Q: What is the target?

A: It is a Tesmin/TSO1-like CXC domain-containing protein from a bilaterian animal, and the sequence may cover only one domain. The binder is a helical miniprotein of 84 residues. Nothing here has been assayed: the structures and all effects on binding are a model's predictions.

Q: Here is the target sequence: MREVDKSGCLALVVCSALPGLHAWSGCDTVSALASQGKIKALKLVQANDLYLQAFTDLGSSWNVPTDVFNSIQAFTCQLYARNTKIVGANSLRYHMFCAKKGQIESGQLPPCEDSLMQHTLRANYQAAIWRRSLENLPDVPAPSAGHGWELDDGGSLKIRWMAGLPAPDVVLNLISCTCRRTCRPSDCSCILNGLKCTVVCKLQGCSNMVQDDAIVAQDANDSDGDSDD

And here is the starting binder: GFSKEELKEFKKFMKELEKSGFDKKTLEKLSKEILKEFPSETIKQIFKAIKIIFKYSKNYKEFKFLVKGYLVKDGLDELFDVLN

Predicted complex (target, then binder):
């Protein structure tokens, strides 16, 4: 429920998101995020209520709820690929790698989901401290208690970059196909595994290839329905 | 840590990759970065992933592309940069 006119209400809502957004963008352990520009990030937050709410919620508690992280992951994807429909950082990383046919530098890619989660936990911790700046003797948890830092062997605090293990079974989703004339959903190993065809697939230029964002893939070569079983 | 047996299997696998035509200098850099930068459980998962990719690859070009794609997807940027 709004207490002010629309112009005052909008300014108040944006201000409530600024501590979270500042912690996110100013905690620069991920240089790729820093290279995207704070103005671009602010414009995205102002344009989408889900992102605005996510940064408003960042720092509201010492934990990061799943829905807040999912919105921040989607926001990060928009920073790196305008108008993308991909909302997962790892999927976007692979998509961009394939769209450039493997010719991409790691610095051009968004952080992976695990690294992004650790970054978000640190930003949430910092924002939670800032949002409680007027409290007398706030109960601040240890940063190494799941807030994006860990203790080294000597008991010193260090940044936790990733928490999980690589998932080797996911490589089965990178399988190339041997289709000859067309990639059909019933036959193409790439499609059956939920993957786009790549430069290592036999059929180049098929309807399942990764395309640049400016080019819409079309099945212009309607294929000749050969016996590809 | 990484056990003596696991290290032996890792080195054996790297020799198989060299026999398959992979550049020895690149393999030495990759091996050094894997053993240096990661705990043993992470190394085991990377090793398993590379073995799977090797099984399905037809040649070095496909293998290198798929390994780079895996490293990108899982966020293993230090290893990706070695292969880049």
């Amino acid at each position: 429920m709004r207490e002010v006119d629309k112009s005052g209400c909008l300014a108040l809502v944006v201000c409530s998101a600024l501590p979270g957004l500042h912690a996110w963008s100013g905690c620069d352990t991920v240089s790729a995020l820093a290279s995207q520009g704070k103005i671009k990030a602010l414009k995205l937050v102002q344009a989408n209520d889900l992102y605005l709410q996510a940064f408003t919620d960042l720092g509201s508690s010492w934990n990061v709820p799943t829905d807040v992280f999912n919105s921040i992951q989607a926001f990060t994807c928009q920073l790196y690929a305008r108008n993308t429909k991909i909302v997962g950082a790892n999927s976007l990383r692979y998509h961009m790698f394939c769209a450039k046919k493997g010719q991409i530098e790691s610095g051009q890619l968004p952080p992976c989901e695990d690294s992004l989660m650790q970054h978000t936990l640190r930003a949430n911790y910092q924002a939670a401290i800032w949002r409680r700046s007027l409290e007398n003797l706030p109960d601040v948890p240890a940063p190494s208690a799941g807030h994006g830092w860990e203790l080294d062997d000597g008991g010193s605090l260090k940044i936790r970059w990733m928490a999980g293990l690589p998932a080797p079974d996911v490589v089965l989703n990178l399988i190339s196909c041997t289709c000859r004339r067309t990639c059909r959903p019933s036959d193409c190993s790439c499609i059956l595994n939920g993957l786009k065809c790549t430069v290592v697939c036999k059929l180049q230029g098929c309807s399942n290839m990764v395309q640049d964002d400016a080019i819409v893939a079309q099945d212009a070569n309607d294929s000749d329905g050969d016996s590809d079983d | 840590g990484f056990s003596k047996e696991e290290l032996k299997e890792f080195k054996k696998f790297m020799k198989e990759l060299e026999k398959s035509g992979f550049d020895k200098k690149t393999l030495e850099k990759l091996s050094k970065e894997i053993l240096k930068e990661f705990p043993s459980e992470t190394i085991k998962q990377i090793f398993k992933a590379i073995k799977i990719i090797f099984k399905y690859s037809k040649n070095y070009k496909e293998f290198k592309f798929l390994v780079k794609g895996y490293l990108v997807k899982d966020g293993l940027d230090e290893l990706f940069d070695v292969l880049n």

Where do they meet?

A: The site combines helices and loops. One part includes the target's Asn90, Arg93, Tyr94, Phe97 and Ser106; another runs from Leu165 to Ile175 and is rich in proline, valine and leucine. The binder's third helix lies against the latter, its fourth spans both, and its fifth reaches the former. Each mutant of the binder is made from the best design so far and compared with it.

Q: Is the interaction likely to be reinforced by arginine in place of Ile52 and phenylalanine in place of Tyr70?

A: No, it is likely to be badly undermined. In the starting design, both residues rest against the target's Val171, and Ile52 also meets Leu172. The mutant has no reliable placement on the target. A charge may suit that greasy patch poorly, but the lost tyrosine hydroxyl could also matter.

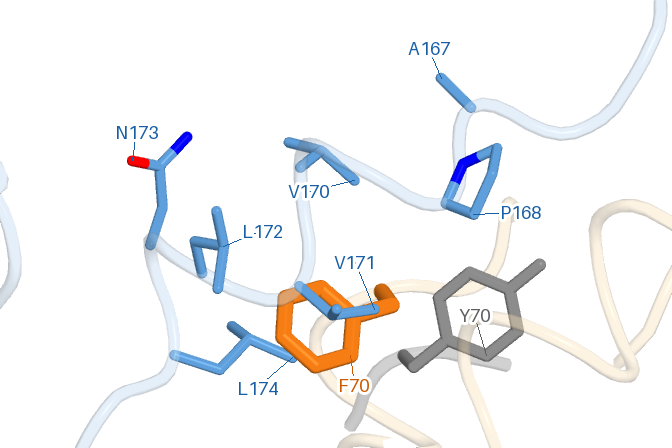
Phenylalanine in place of Tyr70, overlaid on the earlier pose near Val170 and Val171, with the old side chain gray, the new one orange and target residues blue. The close-ups each come from a single predicted structure, whose polar contacts are dashed; only those that persist from model to model count as bonds in the text.

Q: Say what tryptophan in place of Gly69 does to the interaction.

A: It is predicted to loosen it greatly. Gly69, in the fourth helix, only grazes the target's Tyr94, Phe97 and Leu174, and with tryptophan no convincing complex forms. The helix probably lies too close to the target here to admit a large ring.

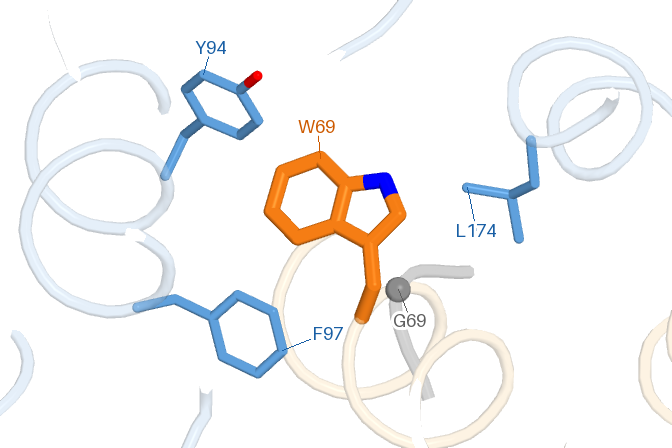
Tryptophan in place of Gly69, with the target's Tyr94, Phe97 and Leu174.

Q: Does asparagine in place of Gln45 confer improved recognition of the target?

A: Yes, predicted recognition improves. Gln45, in the third helix, leans on the target's Pro166 and Pro168. Asparagine keeps the Pro168 contact and hydrogen-bonds to the backbone of Pro166, so the shorter side chain seems to put its amide at a better distance. This mutant becomes the best design so far.

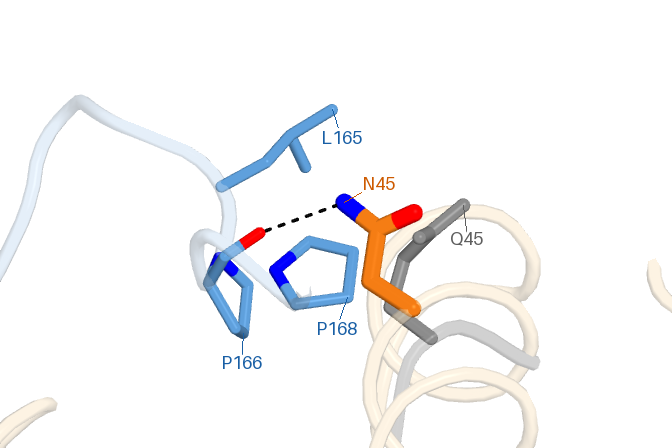
Asparagine in place of Gln45, with the target's Leu165, Pro166 and Pro168.

Q: Are glutamine in place of Lys48 and arginine in place of Glu62 likely to reinforce the interaction?

A: No, they are likely to undermine it severely. Lys48 lies against the target's Pro168, while Glu62 has no consistent contact in the current design. The mutant finds no dependable binding position, and the contacts do not reveal which mutation is responsible.

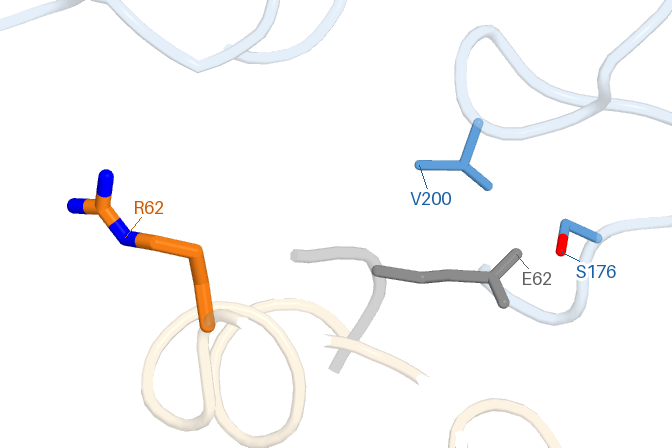
Arginine in place of Glu62, overlaid on the earlier pose near the target's Ser176 and Val200.

Q: What do glutamate in place of Asp74 and arginine in place of Gly75 do?

A: They loosen the modelled interaction sharply. Asp74 touches the target's Pro166 and hydrogen-bonds to the backbone of Ala167; Gly75, in the following loop, brushes Arg93, Cys112 and Met162. The mutant has no trustworthy pose. Glutamate may overreach the hydrogen bond, or arginine may crowd the loop and repel Arg93.

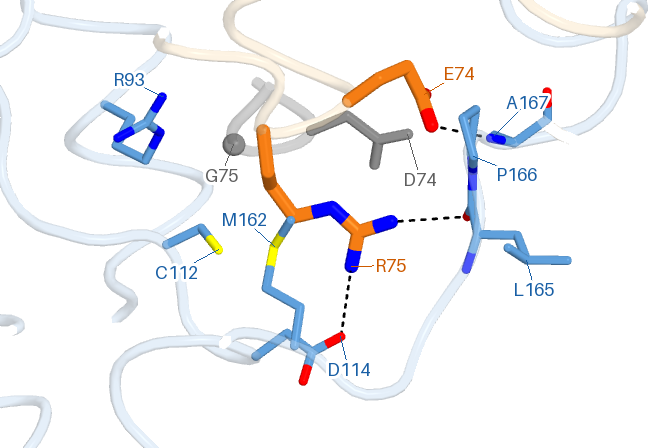
Glutamate in place of Asp74 and arginine in place of Gly75, with the target's Arg93, Cys112, Met162, Pro166 and Ala167.

Q: Does methionine in place of Ile53 improve recognition?

A: No, predicted recognition worsens. Ile53 sits against the target's Val171, whereas methionine makes no lasting contact. The binder's Glu62 picks up the target's Val200, apparently without compensating. Methionine may fit this spot poorly, though the lost contact need not be the whole reason.

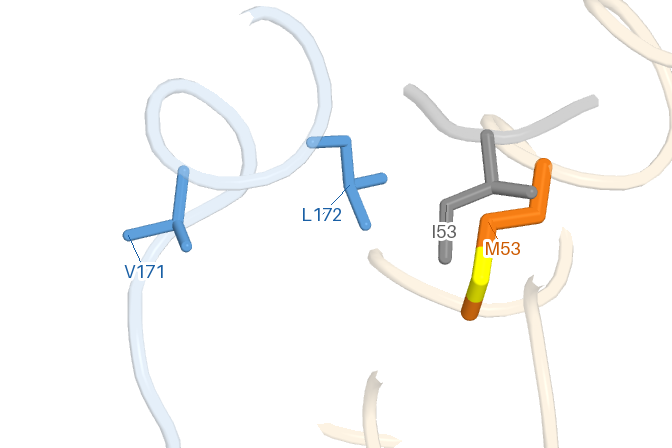
Methionine in place of Ile53, with the target's Val171 and Leu172.

Q: Is the interaction likely to be reinforced by asparagine in place of Tyr56 and tyrosine in place of Lys73?

A: Yes, likely reinforced. Position 56 touches the target's Ile175 either way. Lys73 meets the target's Tyr94 and Val170; tyrosine keeps both, adds Asn90, Ser91 and Leu174, and hydrogen-bonds to Asn90 through its backbone. The binder shifts, parting its Phe65 from the target's Gly102 and its Leu76 from Pro166. The ring's wider reach plausibly helps, but the two mutations cannot be credited separately. Both are carried forward.

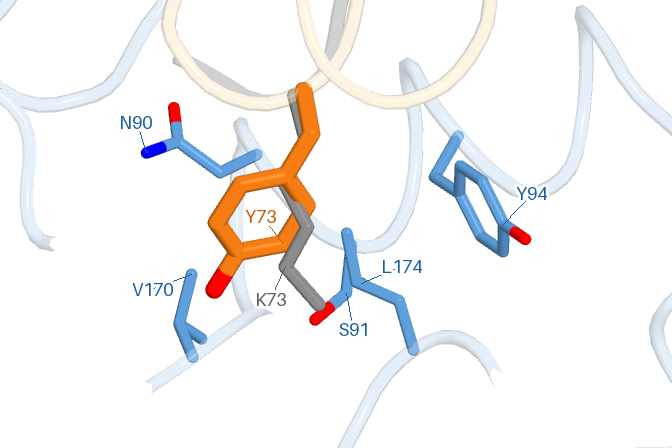
Tyrosine in place of Lys73, with the old binder overlaid on the new pose by the target's Asn90, Ser91, Tyr94, Val170 and Leu174.

Q: Say what valine in place of Tyr60 and glutamate in place of Gly69 do.

A: They are expected to loosen the interaction greatly. Tyr60 has no regular target contact, and Gly69 skims the target's Tyr94 and Phe97. The mutant cannot be placed with confidence. As with tryptophan, lack of room at 69 is a plausible cause, although losing Tyr60 could disturb the binder itself.

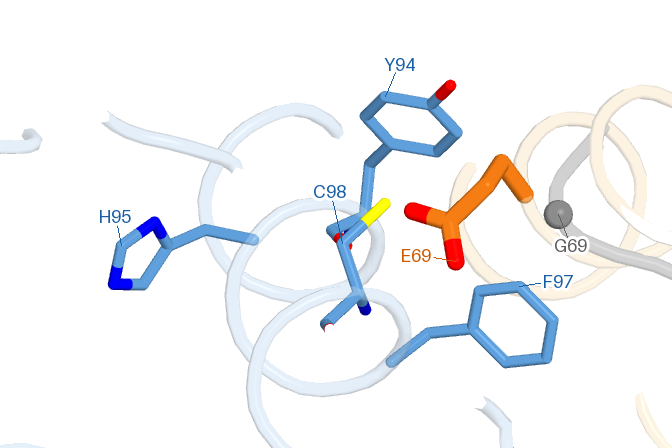
Glutamate in place of Gly69, overlaid on the earlier pose near the target's Tyr94 and Phe97.

Q: Do phenylalanine in place of Leu27 and methionine in place of Lys68 confer improved recognition?

A: Yes, computed recognition improves. Position 27, in the second helix, has no stable target contact before or after, and position 68 lies on the target's Phe97 in both. Uncharged methionine may suit that ring better, or Phe27 may firm up the binder's fold; the contacts do not decide it. This is now the best design so far.

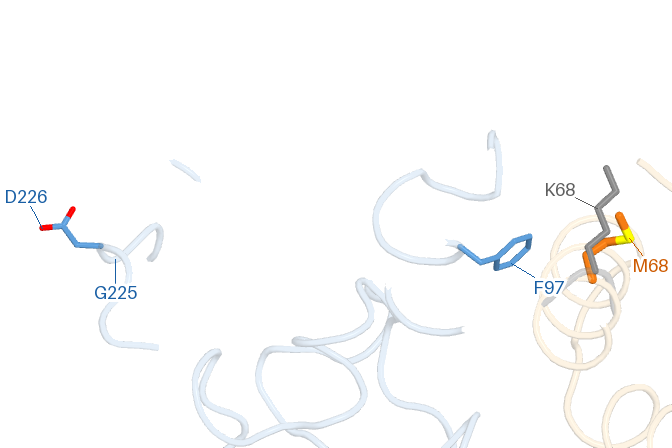
Methionine in place of Lys68, with the target's Phe97.

Q: Are lysine in place of Tyr73 and phenylalanine in place of Asp77 likely to reinforce the interaction?

A: No, it is likely to be greatly undermined. Lysine keeps the target's Asn90, Tyr94 and Val170 but loses Ser91, Leu174 and the backbone hydrogen bond. Asp77, in the fifth helix, forms a salt bridge with the target's Arg93 and rests on Ser106; phenylalanine cannot pair with that charge and hardly reaches Ser106. Both losses may contribute.

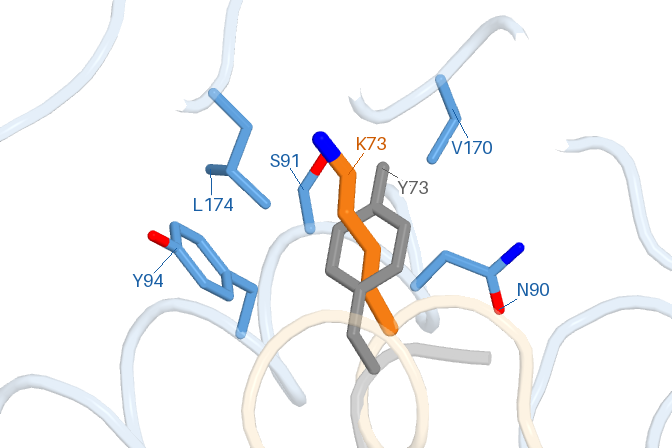
Lysine in place of Tyr73, with the target's Asn90, Ser91, Tyr94, Val170 and Leu174.

Q: What does leucine in place of Phe65 do?

A: It loosens the predicted interaction. Phe65, in the fourth helix, nestles among the target's Phe97, Cys98, Lys101 and Leu195, while leucine retains only Phe97. Being hydrophobic does not seem to be enough here, and the shorter reach may be the cost.

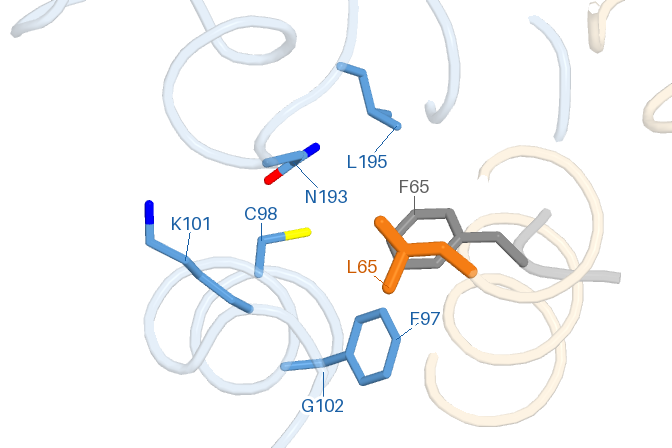
Leucine in place of Phe65, with the target's Phe97, Cys98, Lys101 and Leu195.

Q: Does recognition improve with phenylalanine in place of both Val72 and Tyr73?

A: No, predicted recognition is far worse. Val72 fits against the target's Arg93, Phe97 and Leu109, with a backbone hydrogen bond to Arg93, and Tyr73 stretches from Asn90 to Leu174. The mutant has no credible pose. Crowding at 72 is a reasonable guess, though the missing hydroxyl at 73 is not ruled out.

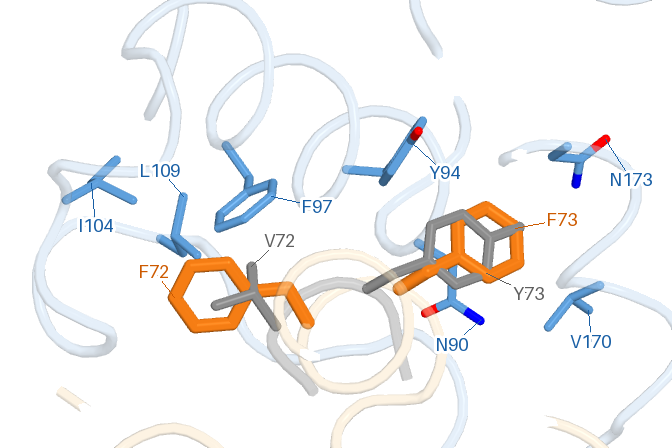
Phenylalanine in place of Val72 and Tyr73, with the target's Asn90, Tyr94, Phe97, Leu109 and Val170.

Q: Is the interaction likely to be reinforced by arginine in place of Phe65 and valine in place of Leu76?

A: No, likely left about as is. Arginine trades the ring's close packing for glancing contacts with the target's Phe97, Lys101, Gly102, Asn193 and Gly194. Valine only brushes the target's Pro166, on which Leu76 rests. The contacts do not explain why this costs so little when leucine at 65 fares worse. Neither mutation is kept.

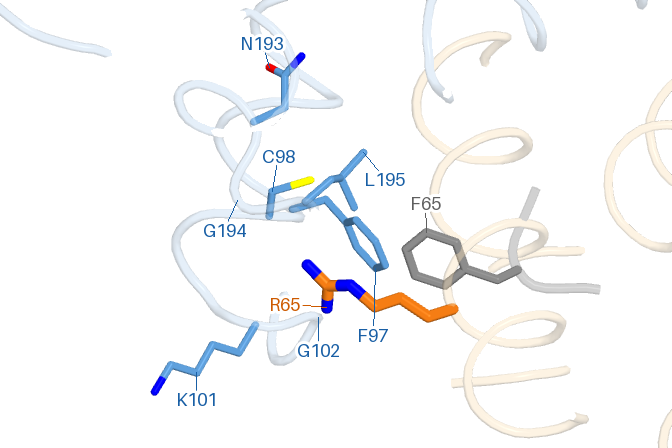
Arginine in place of Phe65, with the target's Phe97, Lys101, Gly102, Asn193 and Gly194.

Q: Say what asparagine in place of Thr42 and valine in place of Ile53 do.

A: They loosen the modelled interaction considerably. Position 42 loses the target's Pro166, and position 53 now scarcely reaches Val171. The binder shifts: its Asn45 loses the hydrogen bond to Pro166, and its Lys48 and Ala49 leave Pro168. The third helix seems to lose its seating, through either mutation or both.

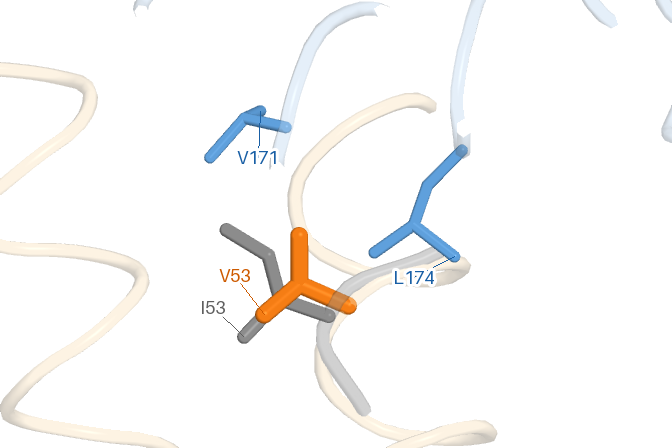
Valine in place of Ile53, with the old binder overlaid on the new pose by the target's Val171 and Leu174.

Q: Do phenylalanine in place of Lys48 and glutamine in place of Gly69 improve recognition?

A: No, computed recognition worsens greatly. Position 48 still meets the target's Pro168, and glutamine presses on Tyr94 and Phe97, which glycine only grazes. But the binder's Phe65 loses the target's Cys98, and its Tyr73 loses Ser91 and the hydrogen bond to Asn90. A side chain at 69 may wedge the helix away, consistent with the other replacements there.

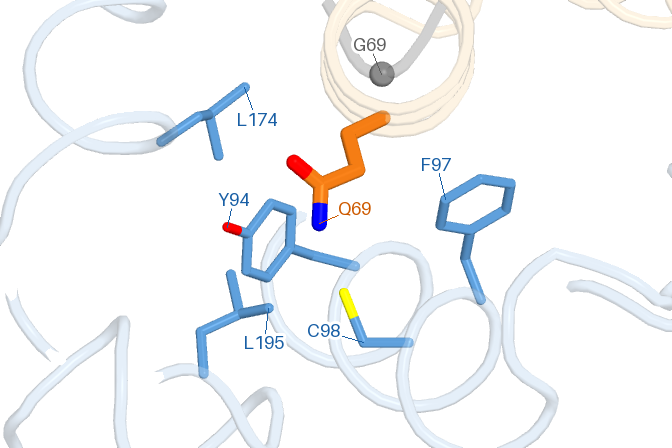
Glutamine in place of Gly69, with the target's Tyr94, Phe97 and Cys98.

Q: Are glycine in place of Ile53 and glutamate in place of Tyr73 likely to reinforce the interaction?

A: No, it is likely to stay about the same. Glycine gives up the target's Val171. Glutamate loses Ser91 and Leu174 but keeps Asn90, Tyr94, Val170 and the backbone hydrogen bond. Meanwhile, the binder's Ala49 and Leu66 reach Val171, and Leu66 also reaches Leu174, perhaps filling in. Neither Ile53 nor Tyr73 appears indispensable, but the best design so far retains both.

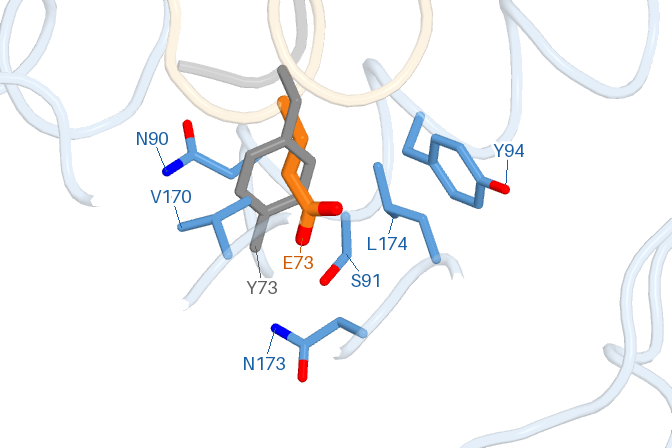
Glutamate in place of Tyr73, with the target's Asn90, Ser91, Tyr94, Val170 and Leu174.

Q: What do tyrosine in place of Phe65 and lysine in place of Tyr73 do?

A: They loosen the predicted interaction. Tyr65 keeps the target's Phe97 and Lys101 but exchanges Cys98 and Leu195 for Thr198, Val199 and Val200. Lys73 holds only Tyr94 and Val170, without the hydrogen bond to Asn90. The binder's Glu62 gains a hydrogen bond to the target's Ser176, while its Asn56 leaves Ile175. The new contacts apparently do not repay the losses.

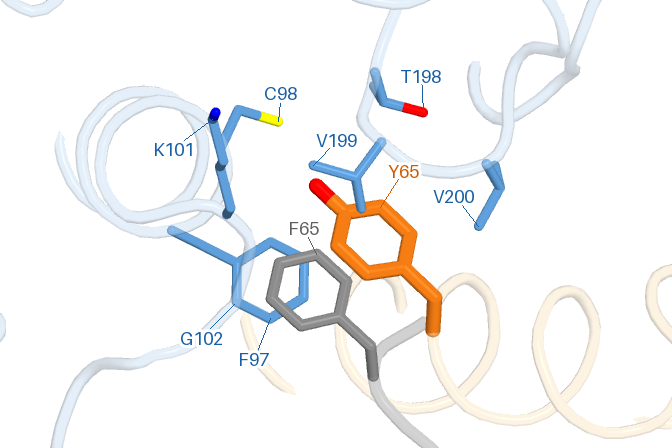
Tyrosine in place of Phe65, with the target's Phe97, Lys101, Thr198, Val199 and Val200.

Q: Does serine in place of Gly75 confer improved recognition?

A: No, predicted recognition worsens. Serine sits against the target's Cys112 and Met162, which glycine merely brushes, but the binder's Glu41 loses the target's Leu165. The loop may need glycine's small size or backbone freedom, which would also fit the arginine mutant.

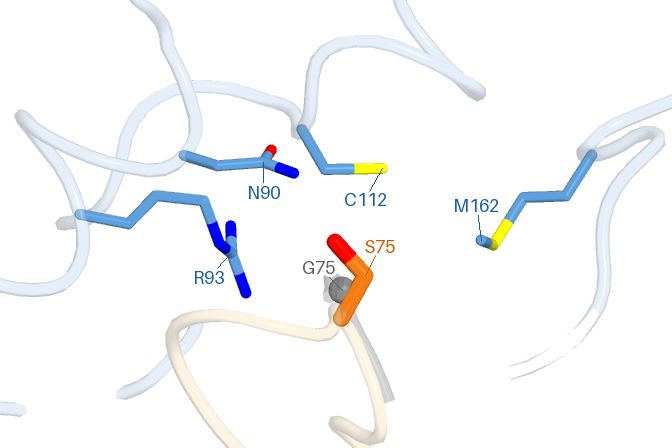
Serine in place of Gly75, with the target's Arg93, Cys112 and Met162.

Q: Which design is best overall?

A: The one with Phe27, Asn45, Asn56, Met68 and Tyr73. It is predicted to bind far better than the starting design, with a confidently modelled interface.

Its sequence is: GFSKEELKEFKKFMKELEKSGFDKKTFEKLSKEILKEFPSETIKNIFKAIKIIFKNSKNYKEFKFLVMGYLVYDGLDELFDVLN

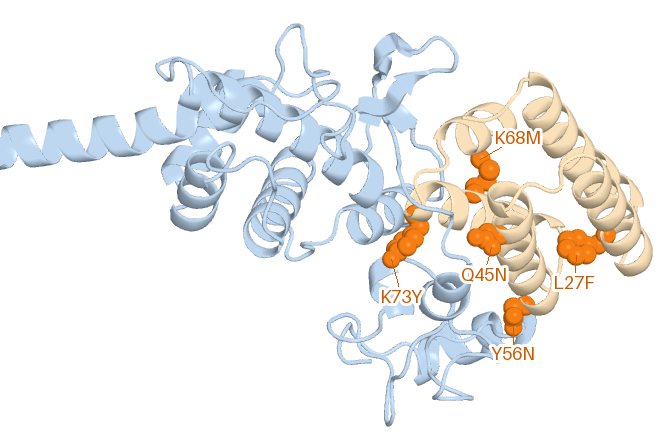
The whole final complex, with the target pale blue, the binder pale orange and side chains that differ from the start as orange spheres.

Q: What does this target want from a binder?

A: The predictions favor a close, largely nonpolar fit with well-placed polar anchors. In the binder's third helix, Thr42, Ala49, Ile52 and Ile53 cover the target's Pro166, Pro168, Val171 and Leu172, and a short amide at 45 bonds to the backbone. In the fourth, Phe65, Met68 and compact Val72 surround the target's Phe97, while Tyr73 links both parts of the site. Asp74 bonds to the backbone of the target's Ala167, and Asp77 pairs with its Arg93.

They favor keeping glycine at 69 and 75, and avoiding methionine at 53 and leucine at 65. Charge at 52, bulk at 72, a return to lysine at 73 and replacing Lys48 or either aspartate also look risky, though that evidence comes only from paired mutations. Extra contact at one position can come with losses elsewhere, so the predictions favor side chains that let the whole binder stay seated.